Designing a nanobody against bacterial ribosomal protein uL24

How do you grip a surface where small hydrophobic patches lie among flexible, positively charged lysines? A binder has to cover the nonpolar atoms while leaving charges and backbone groups with either water or a partner. That is the problem at this site on bacterial large ribosomal subunit protein uL24.

Target sequence: MKLKKGDTVIVIAGKDKGKTGEITQVSPKSNKVKVAGVNTAKRHTAARGQTANTGGIIDKDMPVDASNVMLVHKGKPTRVGYKIKADGTKVRVAKSTGDEI

Starting nanobody (VHH): QVQLQESGGGLVQAGGSLRLSCAASGRTSGIAFTGWYRQAPGKEREFVATISSNGITNYADSVKGRFTISRDNAKNTVYLQMNSLKPEDTAVYYCAALELLRRSDSDDDLIFTQYWGQGTQVTVSS

Predicted starting complex, target first:
Amino acid sequence: MKLKKGDTVIVIAGKDKGKTGEITQVSPKSNKVKVAGVNTAKRHTAARGQTANTGGIIDKDMPVDASNVMLVHKGKPTRVGYKIKADGTKVRVAKSTGDEI
Amino acid sequence: QVQLQESGGGLVQAGGSLRLSCAASGRTSGIAFTGWYRQAPGKEREFVATISSNGITNYADSVKGRFTISRDNAKNTVYLQMNSLKPEDTAVYYCAALELLRRSDSDDDLIFTQYWGQGTQVTVSS
């Protein structure tokens, strides 16, 4: 997955379009990411066999498709590519500028 | 259309402080980022700082710890507090806003429009 934990991204589709946040978790096998403050859902804690106001409402950041976000590099959204340096190391680059991320 | 007006530039001694303002007018509802870029003579325009519509800030490494970006939503104004100024901070500072436009037919055709202010000169003397 080209996106990594710690990347700043902008949501480009769906109900959270236009929001930014930091990636807190990547799930490469499912092509999903969690982004702080994005796709937040309220969850109730359930009691064993009884549910009368037994917990709190918690905010939980739910995964979003990685295709629905773009990395923000130096204040601008960009797609991510790879470049092989002269010493053979592979680094991420901003496709818009070619700059190493 | 979005119009941006910078203010607050000027001449300041090294170690001093300035606060830049960027007032936005027009249709601002689609703005995803507002921020600051700067251009010194003979150099390319470089990123300084941004603040997103939901308050997330980002800074260039060269200004972290010295500059603070903030926003007053009631005034549609973004501020750059510049402390501990150095001669190398001398540049024209440009306010920029990035609008995220929706495409009706594809996520891959997303359009970003960038609006620029006219710039304000900051000069830091030694």

Every structure and binding effect here is a computational prediction, not a measurement. Numbering is sequential along each chain and follows no antibody scheme. Each design is made from, and compared with, the best so far, called the parent sequence. Mutated residues always belong to the binder.

1. The mutation p.Asn58Gln lengthens a CDR2 residue that has no stable target contact. Given this change, the model expects improved binding, and Gln58 joins the parent sequence. It hydrogen bonds to the backbone of target Val72, Lys74 and Gly75. The extra methylene may improve the fit, though that does not establish the hydrogen bonds as the cause.

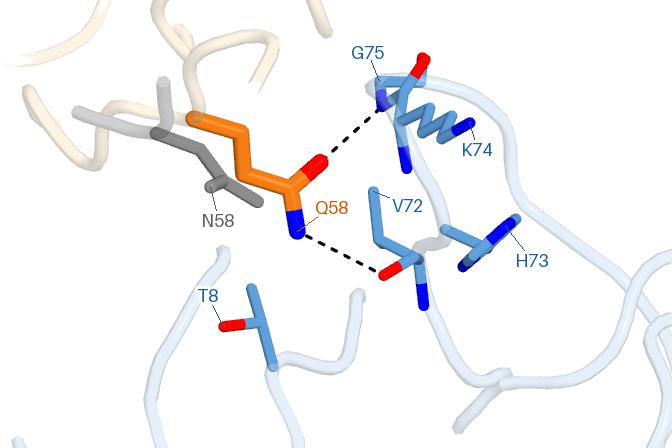
The p.Asn58Gln mutation, with the old side chain gray, the new one orange, and target Thr8 and Val72 through Gly75 blue. Throughout, dashed lines are the polar contacts of just the one model drawn; the text goes by what most predictions agree on, which may be fewer bonds.

2. In CDR3, p.Gln114Glu puts a negative charge on a residue that grazes target Lys76. Our model estimates essentially unchanged binding, so the parent sequence stands. Glu114 forms a salt bridge with that lysine, and binder Asp109 gains one with target Arg79. The cost of desolvating these charges may cancel their attraction.

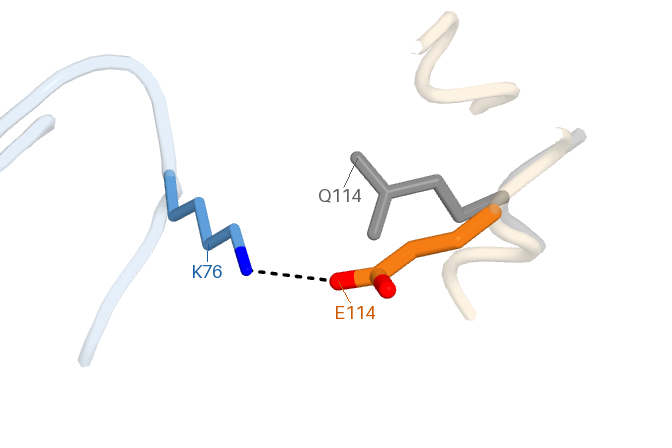
The p.Gln114Glu mutation beside target Lys76.

3. With p.Gln114Met, the same glutamine at the fringe of target Lys76 becomes nonpolar. The predicted consequence for complex formation is a gain, and Met114 is kept. Methionine also only brushes the lysine, so the contacts do not explain the improvement.

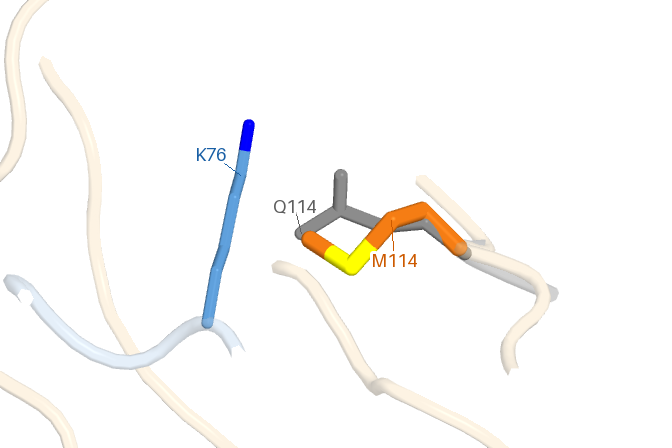
The p.Gln114Met mutation beside target Lys76.

4. Next, p.Phe112Tyr adds a hydroxyl to a CDR3 ring resting on target Pro77. The model expects stronger binding, and Tyr112 is carried forward. The ring now lies against both target Lys76 and Pro77, while binder Phe47 gains contact with target Gly75. Tyrosine plausibly suits a lysine neighbor, offering a ring for its hydrocarbon stem and a polar tip compatible with its charge.

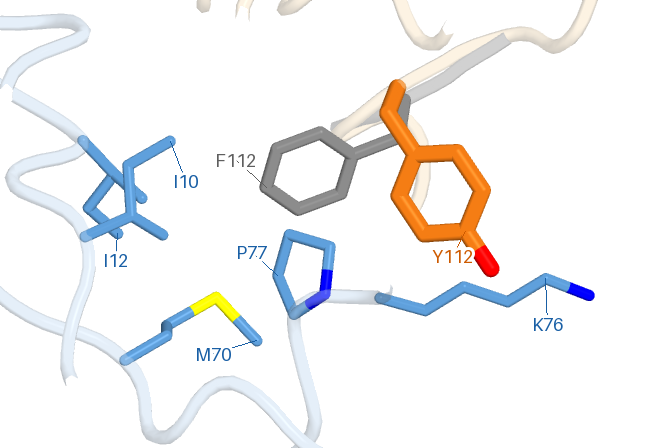
The p.Phe112Tyr mutation among target Ile10, Ile12, Met70, Lys76 and Pro77.

5. The mutation p.Leu100His replaces a CDR3 leucine nestled against target Ile10 and Lys17. Our model estimates greatly diminished binding, and leucine stays. His100 holds no steady contact, and binder Leu98 and Tyr112 lose target Lys76, although binder Leu110 picks up target Ile12 and Pro77. A polar ring is probably a poor match for the aliphatic surface that leucine covers.

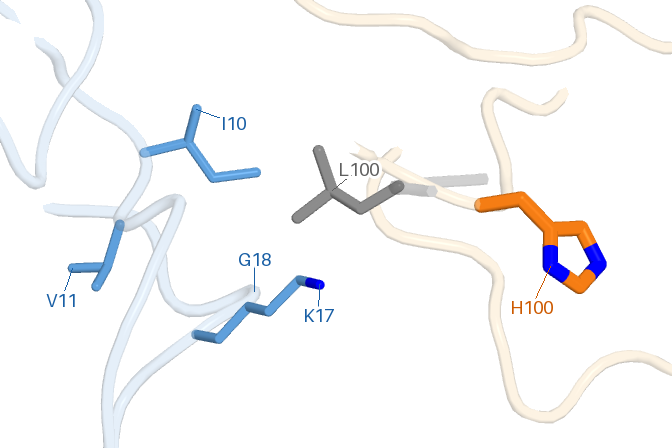
The p.Leu100His mutation with target Ile10, Val11, Lys17 and Gly18.

6. This design combines p.Ser53Arg, p.Ile56Val, p.Gln58Asn and p.Met114Gln. In CDR2, Ser53 hydrogen bonds to the target's Gly18 backbone, Ile56 touches its Thr20, and Gln58 bonds to its Val72, Lys74 and Gly75; Met114 skims its Lys76. The computed consequence is a loss of binding, and the set is dropped. Val56 keeps its contact, but the other three make only glancing ones. Undoing two earlier gains is a likely cause, though no mutation is isolated.

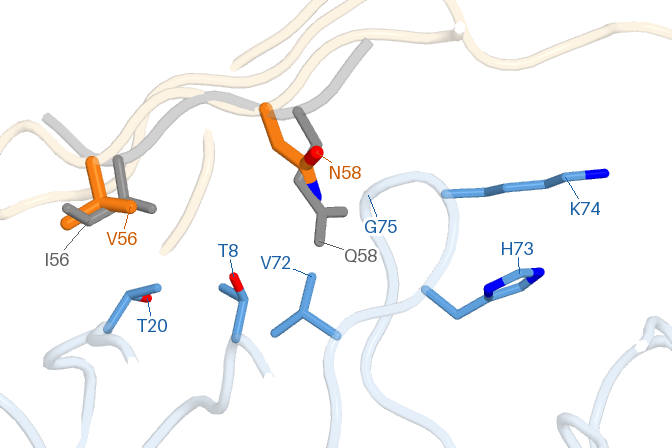
The p.Gln58Asn and p.Ile56Val mutations near target Thr8, Thr20 and Val72 through Gly75.

7. Alone, p.Ser53Ile replaces the serine hydrogen bonded to the backbone of target Gly18. The model expects about the same binding, so the parent sequence is retained. Ile53 leans on that glycine, perhaps trading the bond for comparable packing. Binder Gln58 gains target Thr8 but loses its bonds to target Val72 and Gly75, suggesting that those are replaceable.

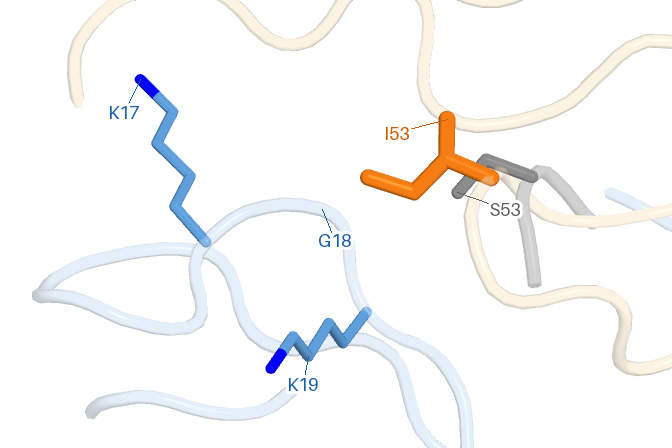
The p.Ser53Ile mutation beside target Lys17, Gly18 and Lys19.

8. In CDR3, p.Leu110Gly removes a side chain with no persistent target contact. Our model estimates no real change in binding, and the mutation is not kept. Glycine makes no lasting contact either, so there is probably little to lose here.

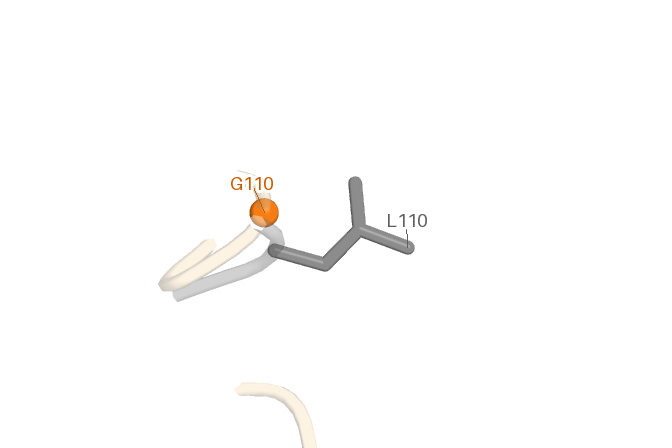
The p.Leu110Gly mutation, with no target residue close enough to draw.

9. Here p.Phe33Met, p.Ser52Ile, p.Ser53Thr and p.Leu101His arrive together. Phe33 in CDR1 covers target Ile10, Thr20 and Val72, Ser52 touches target Thr20, Ser53 bonds to target Gly18, and the Leu101 backbone bonds to target Lys17. For complex formation, the prediction is a loss, and none is kept. Met33 contacts target Val72 and Gly75, Thr53 lacks the serine's hydrogen bond, and Ile52 and His101 preserve the old contacts. Reduced coverage of target Ile10 may contribute, but the effects cannot be separated.

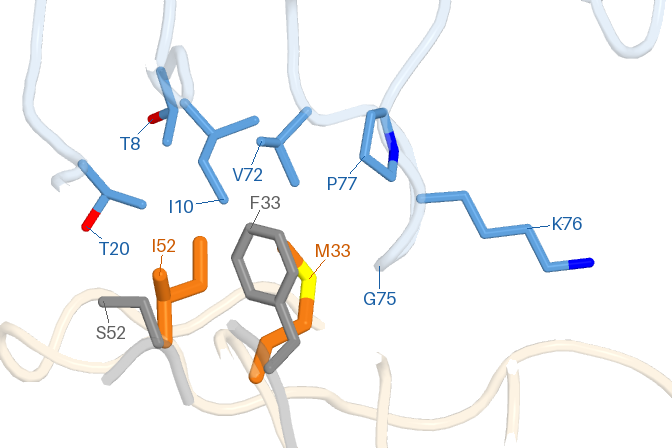
The p.Phe33Met and p.Ser52Ile mutations with target residues including Ile10, Thr20, Val72 and Gly75.

10. The mutation p.Leu98Val shortens a CDR3 side chain lying against target Lys76 and Pro77. Given this change, expected binding is roughly unaltered, and Leu98 remains. Valine scarcely reaches target Gly75 and Pro77; binder Tyr112 may cover this area well enough already.

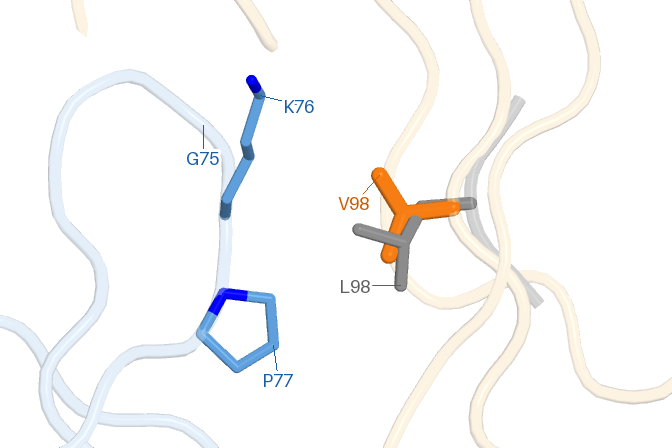
The p.Leu98Val mutation beside target Gly75, Lys76 and Pro77.

11. With p.Leu100Trp, a large aromatic replaces the leucine on target Ile10 and Lys17. Our model estimates weaker binding, so the parent sequence stands. Trp100 meets target Ile12 and Lys17 but misses Ile10, and binder Leu101 loses its backbone bond to that lysine. The bulk probably displaces the loop, suggesting that shape matters alongside hydrophobicity.

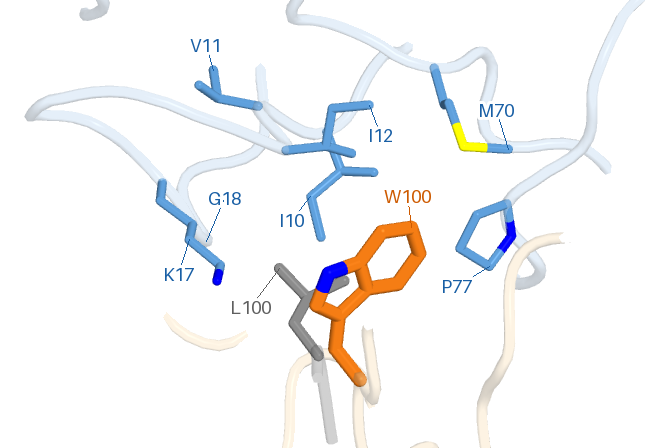
The p.Leu100Trp mutation with target residues including Ile10, Ile12 and Lys17.

12. In CDR2, p.Asn54Gln extends a residue that touches target Thr20 and hydrogen bonds to its backbone. The predicted consequence for binding is negligible, and Asn54 stays. Gln54 rests on target Lys19 instead, while binder Ser52 gains a hydrogen bond to target Thr20, which may compensate.

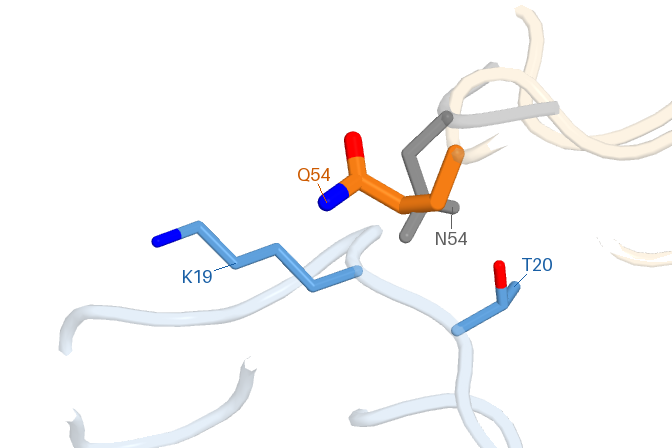
The p.Asn54Gln mutation beside target Lys19 and Thr20.

13. This design carries p.Ser52Asn, p.Gln58Leu, p.Leu100Ile and p.Leu101Lys. On the target, the old residues respectively engage Thr20; Val72, Lys74 and Gly75; Ile10 and Lys17; and Lys17 again. Given all four, the model expects far weaker binding, and they are discarded. No reliable bound arrangement emerges, so contacts cannot explain the loss.

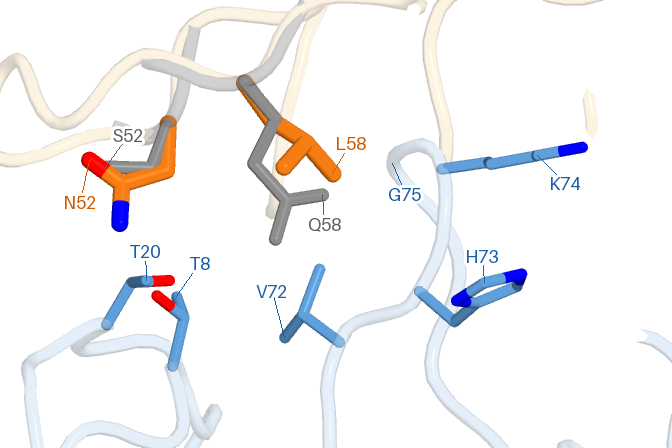
The p.Gln58Leu and p.Ser52Asn mutations overlaid on the parent's pose, near target Thr8, Thr20 and Val72 through Gly75.

14. Another combination is p.Ser52Asn, p.Asn54His, p.Leu98Gly and p.Leu100His. Ser52 and Asn54 contact target Thr20, Leu98 meets target Lys76 and Pro77, and Leu100 meets target Ile10 and Lys17. Our model estimates sharply diminished binding, and the parent sequence is unchanged. The binder cannot be placed with confidence. His100 is a reasonable suspect, given its large effect alone, but the others may contribute.

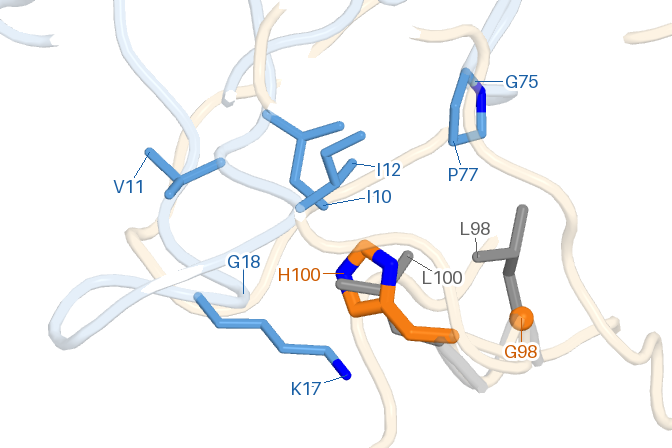
The p.Leu100His and p.Leu98Gly mutations overlaid on the parent's pose, with target residues including Ile10, Lys17 and Pro77.

15. Now p.Phe33Leu and p.Ser53Ile accompany p.Asp105Tyr and p.Ser106Tyr. Phe33 covers target Ile10, Thr20 and Val72, Ser53 bonds to target Gly18, and the two CDR3 residues have no stable target contact. The predicted consequence for complex formation is a gain, and all four enter the parent sequence. Leu33 retains only target Ile10, Ile53 lies across target Gly18 and Lys19, and neither tyrosine engages steadily. Binder Ala32 reaches target Gly18 and binder Ser52 bonds to target Thr20, while binder Gln58 trades its bonds to target Val72 and Gly75 for contact with Thr8. CDR1 and CDR2 may settle better together, but no single mutation earns the credit.

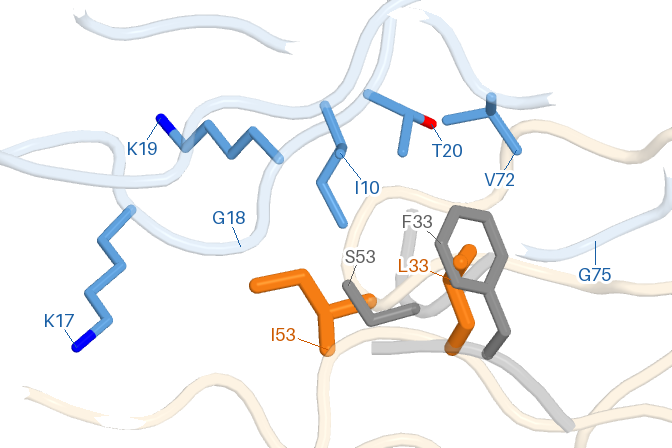
The p.Phe33Leu and p.Ser53Ile mutations with target residues including Ile10, Gly18, Lys19 and Thr20.

16. The mutation p.Gln58Val replaces a glutamine now resting against target Thr8 and Val72. The model expects much the same binding, and Gln58 is retained. Valine only grazes target Thr8, suggesting that glutamine's contacts matter little in this background.

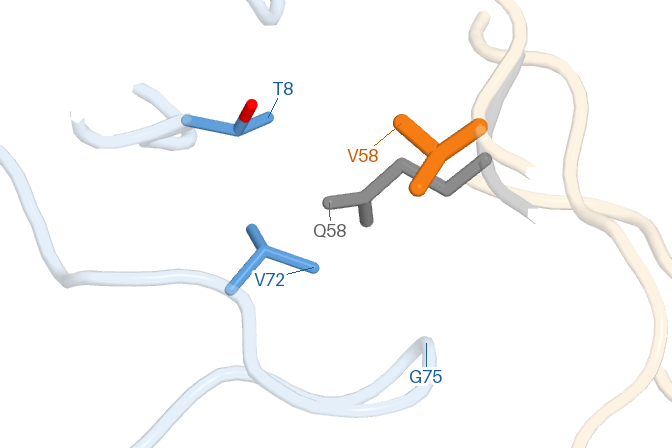
The p.Gln58Val mutation beside target Thr8, Val72 and Gly75.

The overall best is design 15, predicted to bind far better than the start, with a confidently modelled interface. It carries p.Phe33Leu, p.Ser53Ile, p.Asn58Gln, p.Asp105Tyr, p.Ser106Tyr, p.Phe112Tyr and p.Gln114Met.

Final sequence: QVQLQESGGGLVQAGGSLRLSCAASGRTSGIALTGWYRQAPGKEREFVATISINGITQYADSVKGRFTISRDNAKNTVYLQMNSLKPEDTAVYYCAALELLRRSYYDDDLIYTMYWGQGTQVTVSS

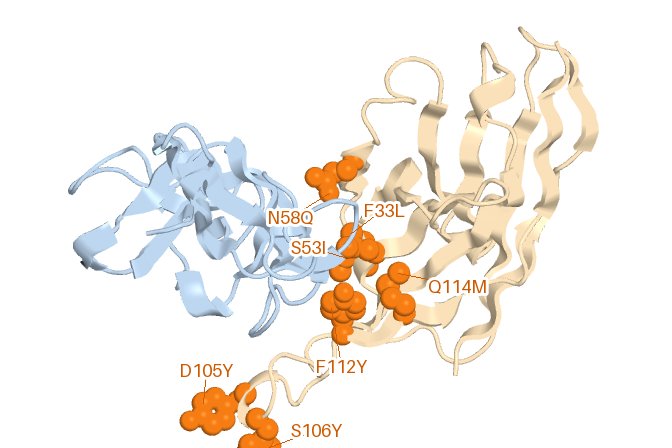
The final complex, with the target pale blue, the binder pale orange and side chains that differ from the start as orange spheres.

So what does this target want? The predictions favor a medium-sized aliphatic side chain, leucine, at binder position 100 against target Ile10, Ile12 and Lys17, and tyrosine at 112 against target Lys76 and Pro77. In the favored design, small polar Ser52 and Asn54 hydrogen bond to target Thr20, with binder Leu33 and Ile53 supplying nonpolar packing nearby, although that pair improves things only as part of a set. Glutamine is preferred to asparagine at binder position 58, where valine also serves in the final background, and methionine is preferred at 114 for unclear reasons.

The predictions give no reward for the added salt bridge to target Lys76, and they tolerate valine at binder position 98 or glycine at 110. Above all, they argue against putting a polar or bulky ring at binder position 100.